Side-chain preferences of a minibinder against acyl carrier protein

The target is the acyl carrier protein of Lactobacillus johnsonii, a small protein that carries growing acyl chains during fatty acid synthesis. The site considered here is a largely helical surface on which acidic and nonpolar side chains lie close together.

The target sequence is: MTEEEIFNKIADMISERFSIDRDKITKDLNFQNDLDADSIDFVELVMDLEDTFGAEIPDDDAEKLQTVGEAVEYIKSHQN

The starting design, a helical minibinder of 84 residues, is: SAAAAAAVEALREELEEAIRKAIKRLAKRGHRHAYGLRDEIKDLLEEHIEEFRRNPDRAGDPKFRRRVRRRFLRRLLRLLRRNN

Predicted structure:
Amino acid sequence: MTEEEIFNKIADMISERFSIDRDKITKDLNFQNDLDADSIDFVELVMDLEDTFGAEIPDDDAEKLQTVGEAVEYIKSHQN
Amino acid sequence: SAAAAAAVEALREELEEAIRKAIKRLAKRGHRHAYGLRDEIKDLLEEHIEEFRRNPDRAGDPKFRRRVRRRFLRRLLRLLRRNN
Repeated sequence: MTEEEIFNKIADMISERFSIDRDKITKDLNFQNDLDADSIDFVELVMDLEDTFGAEIPDDDAEKLQTVGEAVEYIKSHQN
Repeated sequence: SAAAAAAVEALREELEEAIRKAIKRLAKRGHRHAYGLRDEIKDLLEEHIEEFRRNPDRAGDPKFRRRVRRRFLRRLLRLLRRNN
């Protein structure tokens, strides 16, 4: 998948889960600061990423994902 | 040690609160299947408390504590999703 395709899937996921306008979702969006997400919300988001992209994201790696852009790069670098 | 035992009890309280919060979210969505999972949730909790207890030198390390909590939440939420 291309970086743009990955971004679009993640952005759609965030828009639906947090009821945020799709236009406001950029790579700079910070999961902690911009989403009012608690620990359960974040774990659910990571699980949604794993399910959508067929990946397993170790806890150490998930801890480092602070922005949408970082999640996009993680998925891009760990495809297949 | 007393410090390590206190850290274990603090983690237990934190994980028990996370269980209650997760179950409350399911109830808000109309799901009530947690009744049948009480023993499984208890086993999962004790497994993670035992992991923490076996590493007393790391009890003061916030990264270790955070890792145990996140793994617990991941497994708890997958358990609840599968049964709802």

All structures and binding outcomes described here are computed, and none is an experimental measurement. Each variant is built from and compared with the incumbent, the best design up to that point.

The first variant, R66M+R67D+R70K, changes three arginines in binder helix 3. Their original contacts are unknown because the starting design cannot be placed reliably on the target. The swaps are predicted to impair binding and are dropped. Placement remains uncertain, so no contact explains the loss.

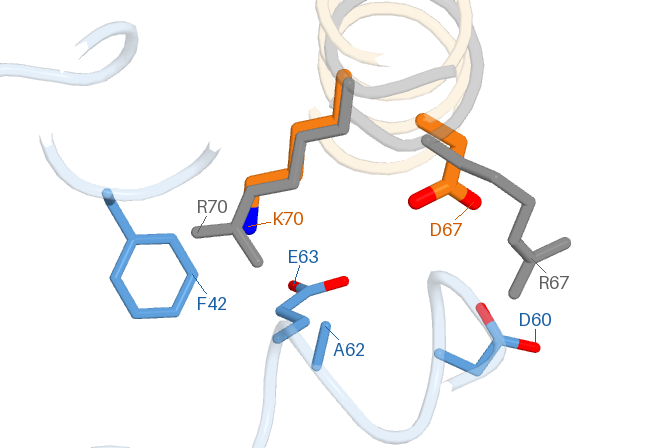
The R70K and R67D swaps, with old side chains in gray, new ones in orange, and target F42, D60, A62 and E63 in blue. The close-ups each come from a single predicted structure, whose polar contacts are dashed; a bond that most other predictions lack is treated as absent in the text.

R25Y+R74Y puts tyrosines in helices 1 and 3, again replacing arginines with no known partners. The pair is expected to reduce affinity and yields no dependable complex to interpret.

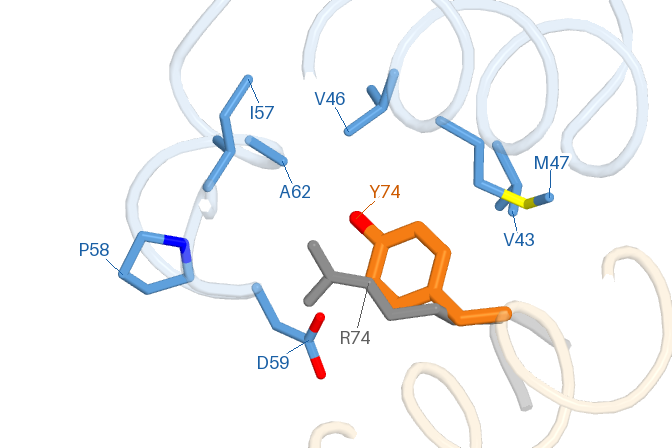
R74Y with target V43, V46, M47, I57 and D59.

R29A+R74A shortens an arginine in each of those helices to alanine, neither having assignable contacts. This is predicted to impair binding, and the binder's position stays unresolved.

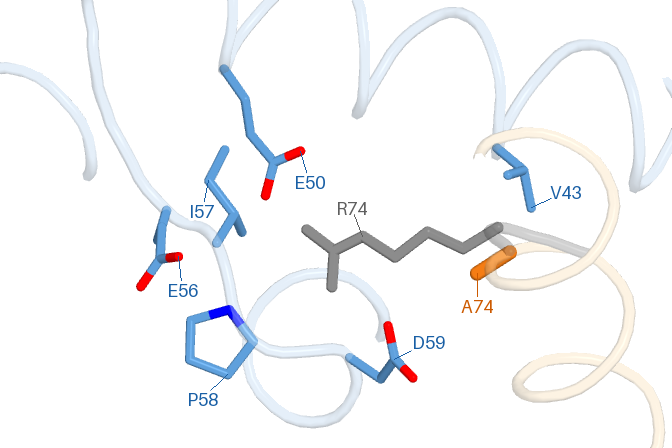
R74A with target V43, E50, I57 and D59.

R67E reverses the charge of a helix 3 residue whose partners are likewise undefined. Predicted binding is essentially unchanged. No clear binding mode emerges, and the starting design remains the incumbent.

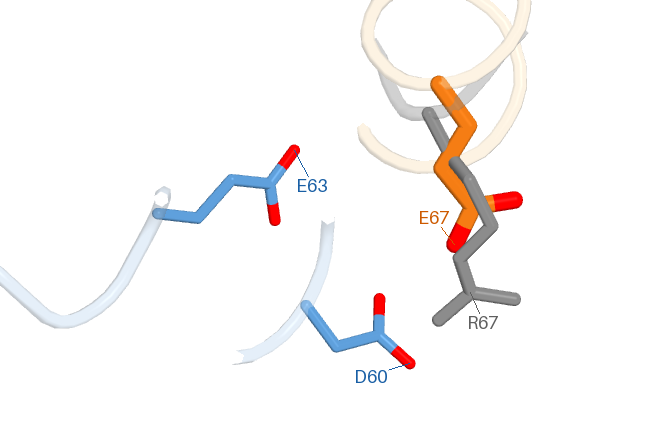
R67E with target D60 and E63.

R69V+R70I replaces adjacent helix 3 arginines, also without established contacts, with branched nonpolar residues. The pair is expected to enhance affinity, and this variant becomes the incumbent. The binder now has a credible placement, with I70 resting against target F42 and V43 and V69 making no lasting contact. Covering this hydrophobic patch probably helps seat the helix, although neither swap is tested alone.

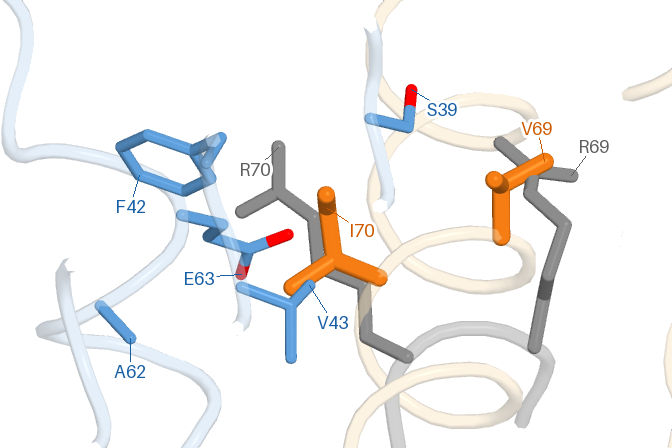
R70I and R69V with target S39, F42, V43, A62 and E63.

R67L removes an arginine that now forms salt bridges with target D60 and E63. The swap is predicted to improve binding and is carried forward. Leucine lies against target D59, D60 and E63, plausibly covering their carbon atoms. Since the earlier charge reversal was neutral, albeit in an unplaced binder, packing may matter more here than charge.

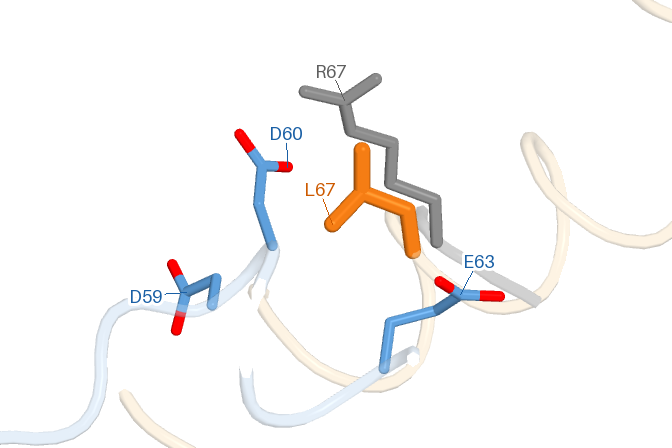
R67L with target D59, D60 and E63.

I70E+R74L+R78N alters successive turns of helix 3. Binder I70 touches target F42, V43 and E63, while binder R78 pairs with target E50. Binder R74 lies against target V43, bridges to target E50 and D59, and hydrogen bonds to the backbone of target I57. The combination is expected to reduce affinity sharply and is rejected. Reliable placement is lost, perhaps because a carboxylate meets the hydrophobic patch just as two charge partners disappear.

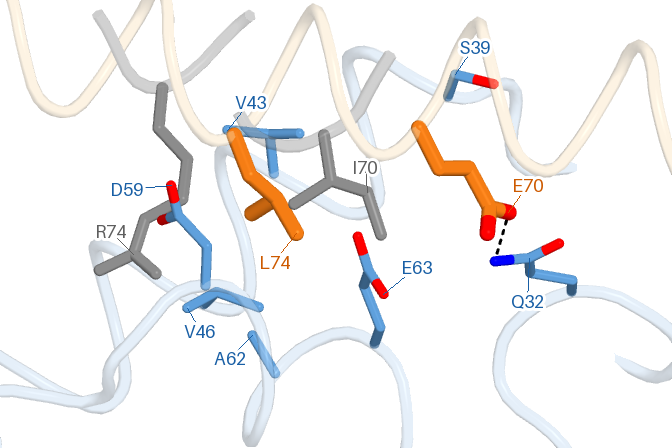
R74L and I70E with target V43, V46, D59, A62 and E63.

In A18I+R66N, the original helix 1 alanine grazes target I40, and the arginine leans on target E63. These swaps are predicted to impair binding, so the incumbent stands. Both new residues keep comparable contacts, while binder R25 loses its salt bridge to target E44. That loss may contribute, but the responsible swap is unclear.

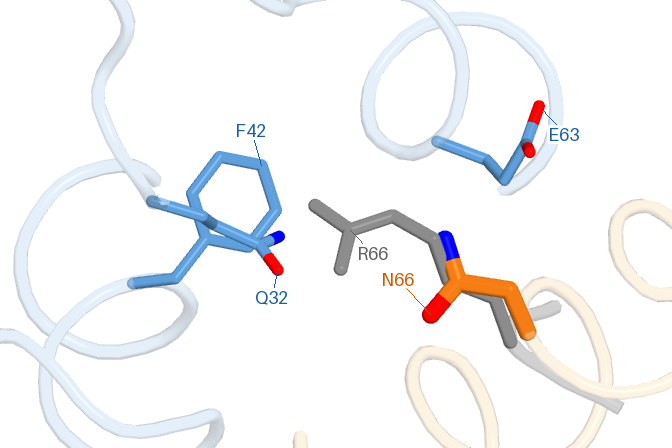
R66N with target Q32, F42 and E63.

R78Q substitutes a neutral amide for the arginine paired with target E50. Expected affinity stays about the same, and the swap is not adopted. Glutamine only brushes target M47, binder R71 loses its bridge to target D59, and binder R74 leaves target V43. The salt bridge at position 78 therefore appears dispensable.

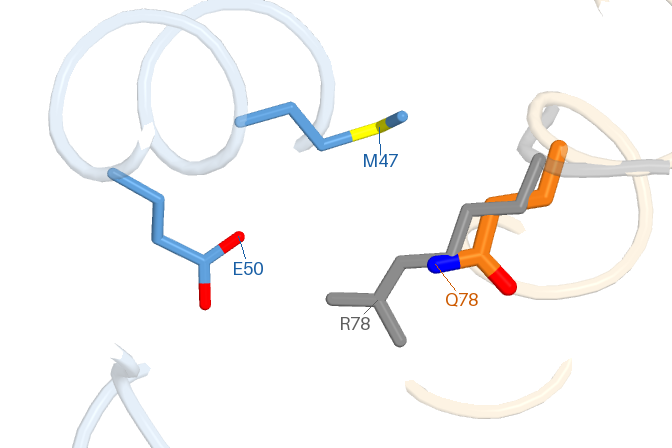
R78Q with target M47 and E50.

A22Y+R66L enlarges a helix 1 alanine that just reaches target I40 and replaces the arginine beside target E63. The pair is expected to reduce affinity and is set aside. The complex becomes uncertain, leaving both crowding by tyrosine and loss of the arginine as possible causes.

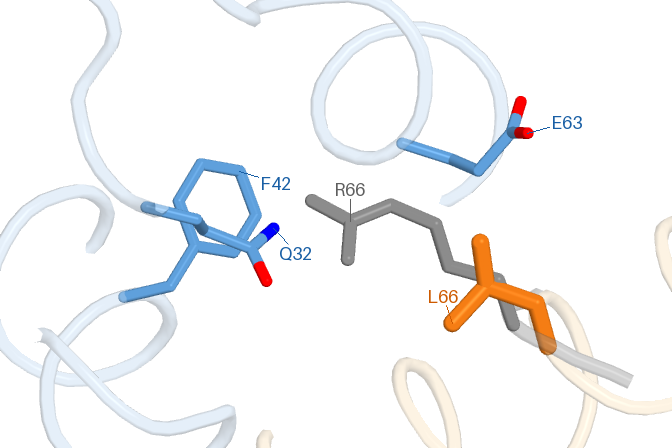
R66L with target Q32, F42 and E63.

K21Y+L77Y replaces a helix 1 lysine bridged to target D38 and a helix 3 leucine resting on target V43 and M47. It is predicted to impair binding severely and is discarded. With no trustworthy placement, one can only suppose that the lost charge pair, an oversized ring on the nonpolar patch, or both are responsible.

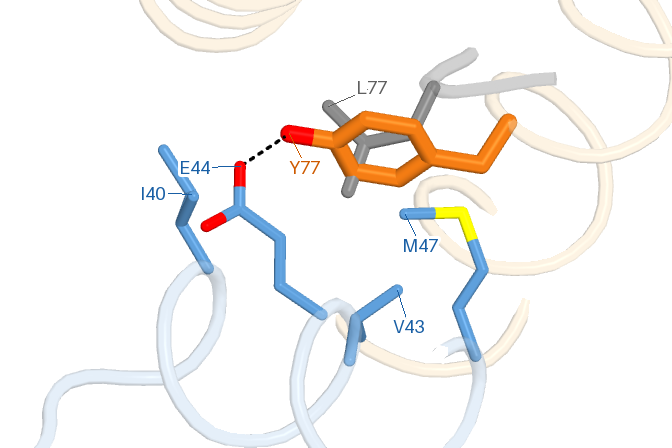
L77Y with target I40, V43, E44 and M47.

R66V+L73H+R81Q spans helix 3. Binder R66 touches target E63, and binder L73 covers target S39, I40 and V43. Binder R81 pairs with target E44 and lies on target M47, close to the like charge of target R17. A large reduction in affinity is expected, and the incumbent is retained. The variant has no settled position. A polar ring may fit poorly at 73, though removing two positive charges could also matter.

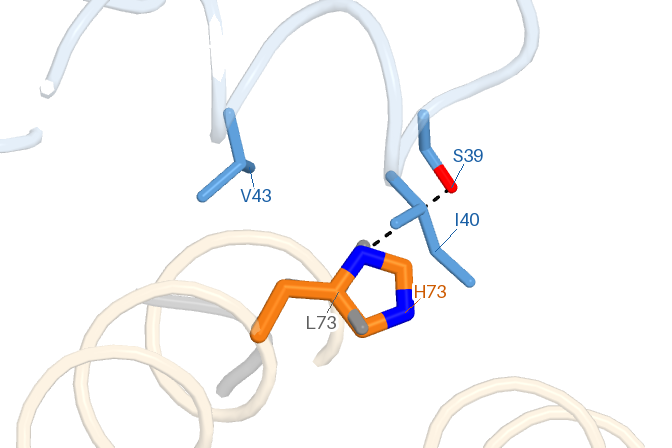
L73H with target S39, I40 and V43.

E14K+R74K changes a helix 1 glutamate with no persistent target contact and the arginine engaging target V43, E50, I57 and D59. Predicted binding hardly moves, and neither swap is kept. Binder K14 finds no steady partner, whereas K74 preserves the arginine's interactions and adds target M47. Either long, cationic side chain seems to serve at 74.

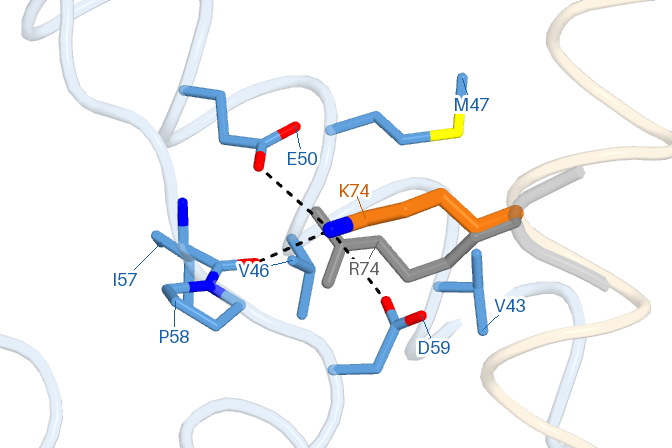
R74K with target V43, M47, E50, I57 and D59.

R71L replaces a helix 3 arginine that both lies against target D59 and forms a salt bridge with it. The swap is predicted to impair binding and is dropped. Leucine keeps only the packing, binder L67 parts from target D60, and binder R81 gains a bridge to target D51. Losing positive charge near these acids may be costly, although the bridge to target D59 vanished without evident penalty in R78Q.

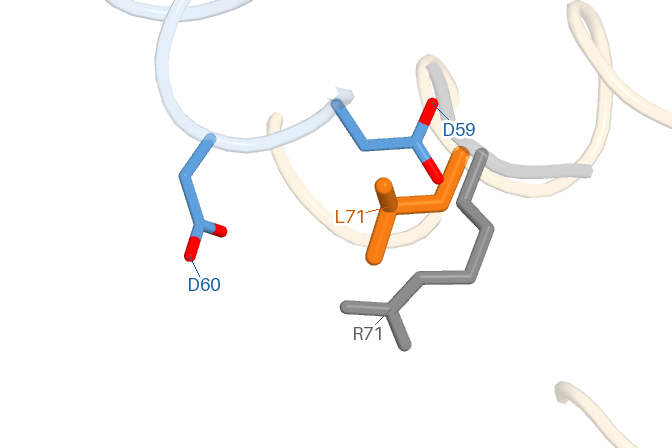
R71L with target D59 and D60.

R66Y exchanges the arginine on target E63 for an aromatic residue. It is expected to reduce affinity, leaving the incumbent in place. Tyrosine keeps that contact and hydrogen bonds to target Q32, but binder L67 and I70 both lose touch with target E63. The new bond apparently cannot offset the lost charge or neighboring packing.

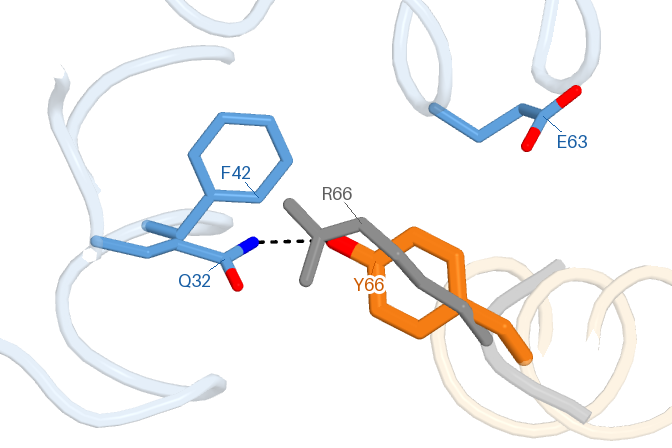
R66Y with target Q32, F42 and E63.

A2P+L26Y+L73T changes two helix 1 residues without stable target contacts, together with the leucine on target S39, I40 and V43. The combination is predicted to improve binding and becomes the incumbent. Binder P2 remains unengaged, Y26 hydrogen bonds to target E44, and T73 retains target I40 and V43. Binder I70 gains target A62, while binder R25 loses its bridge to target E44. The new hydrogen bond or a closer fit around the smaller threonine could account for the gain, but their effects cannot be separated.

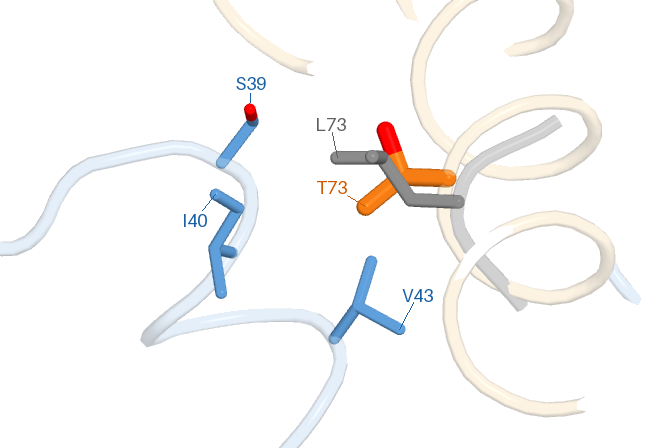
L73T with target S39, I40 and V43.

K63S shortens a lysine in binder helix 3 that makes only glancing contact with target E63. The swap is expected to enhance affinity and is kept. Serine hydrogen bonds to that glutamate, and binder R66 now rests on target Q32. A short hydroxyl side chain may meet the carboxylate more precisely than a flexible lysine does.

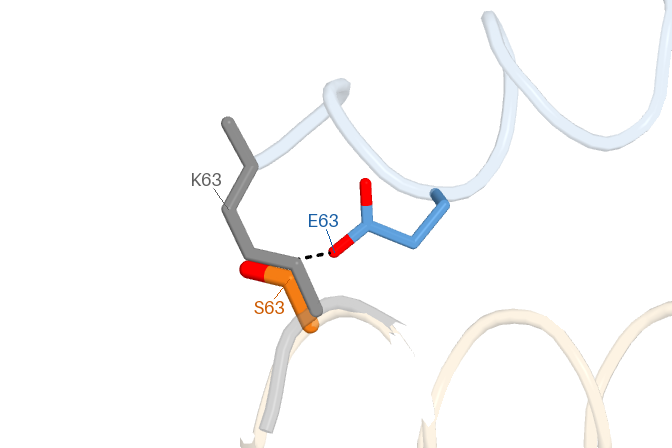
K63S with target E63.

The best design overall carries A2P+L26Y+K63S+R67L+R69V+R70I+L73T. Its interface is modelled with confidence, and it is predicted to bind far better than the starting design.

Its sequence is: SPAAAAAVEALREELEEAIRKAIKRYAKRGHRHAYGLRDEIKDLLEEHIEEFRRNPDRAGDPSFRRLVVIRFTRRLLRLLRRNN

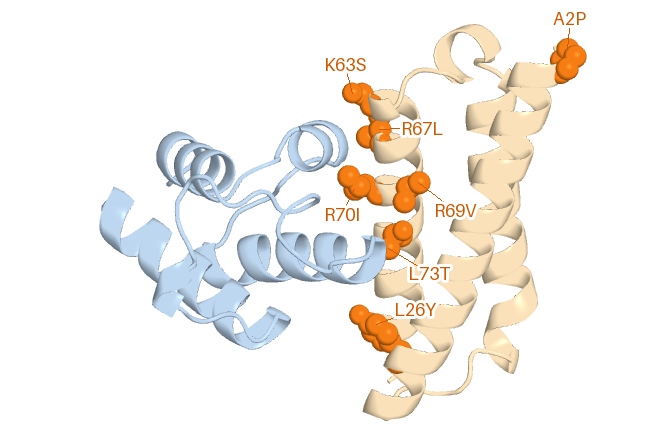
The final complex, with the target in pale blue, the binder in pale orange, and side chains that differ from the start as orange spheres.

Against this target, the predictions favor a helix 3 that presents uncharged side chains of modest size at its main packing positions. Leucine at 67 lies along target D59, D60 and E63, and isoleucine at 70 meets target F42 and A62. Threonine at 73 and leucine at 77 together cover target I40, V43 and M47.

Around this core, they favor cations and hydrogen bond donors. Arginine or lysine at 74 engages target E50, D59 and the I57 backbone. Binder S63 and R66 hold target E63, with the arginine also reaching target Q32. From helix 1, K21 and R25 pair with target D38, R25 also with target D41, and Y26 and R29 engage target E44. Arginine is preferred to leucine at 71, whereas 78 tolerates glutamine.

The predictions discourage replacing binder R66, since every variant that does so fares worse, though only tyrosine is tested alone. They also caution against an acid at 70 or rings at 73 and 77, on the evidence of combined swaps. Acidic as the target is, positive charge is not favored everywhere: at binder positions 67 and 63, a packing leucine and a small hydrogen bond donor are predicted to serve better.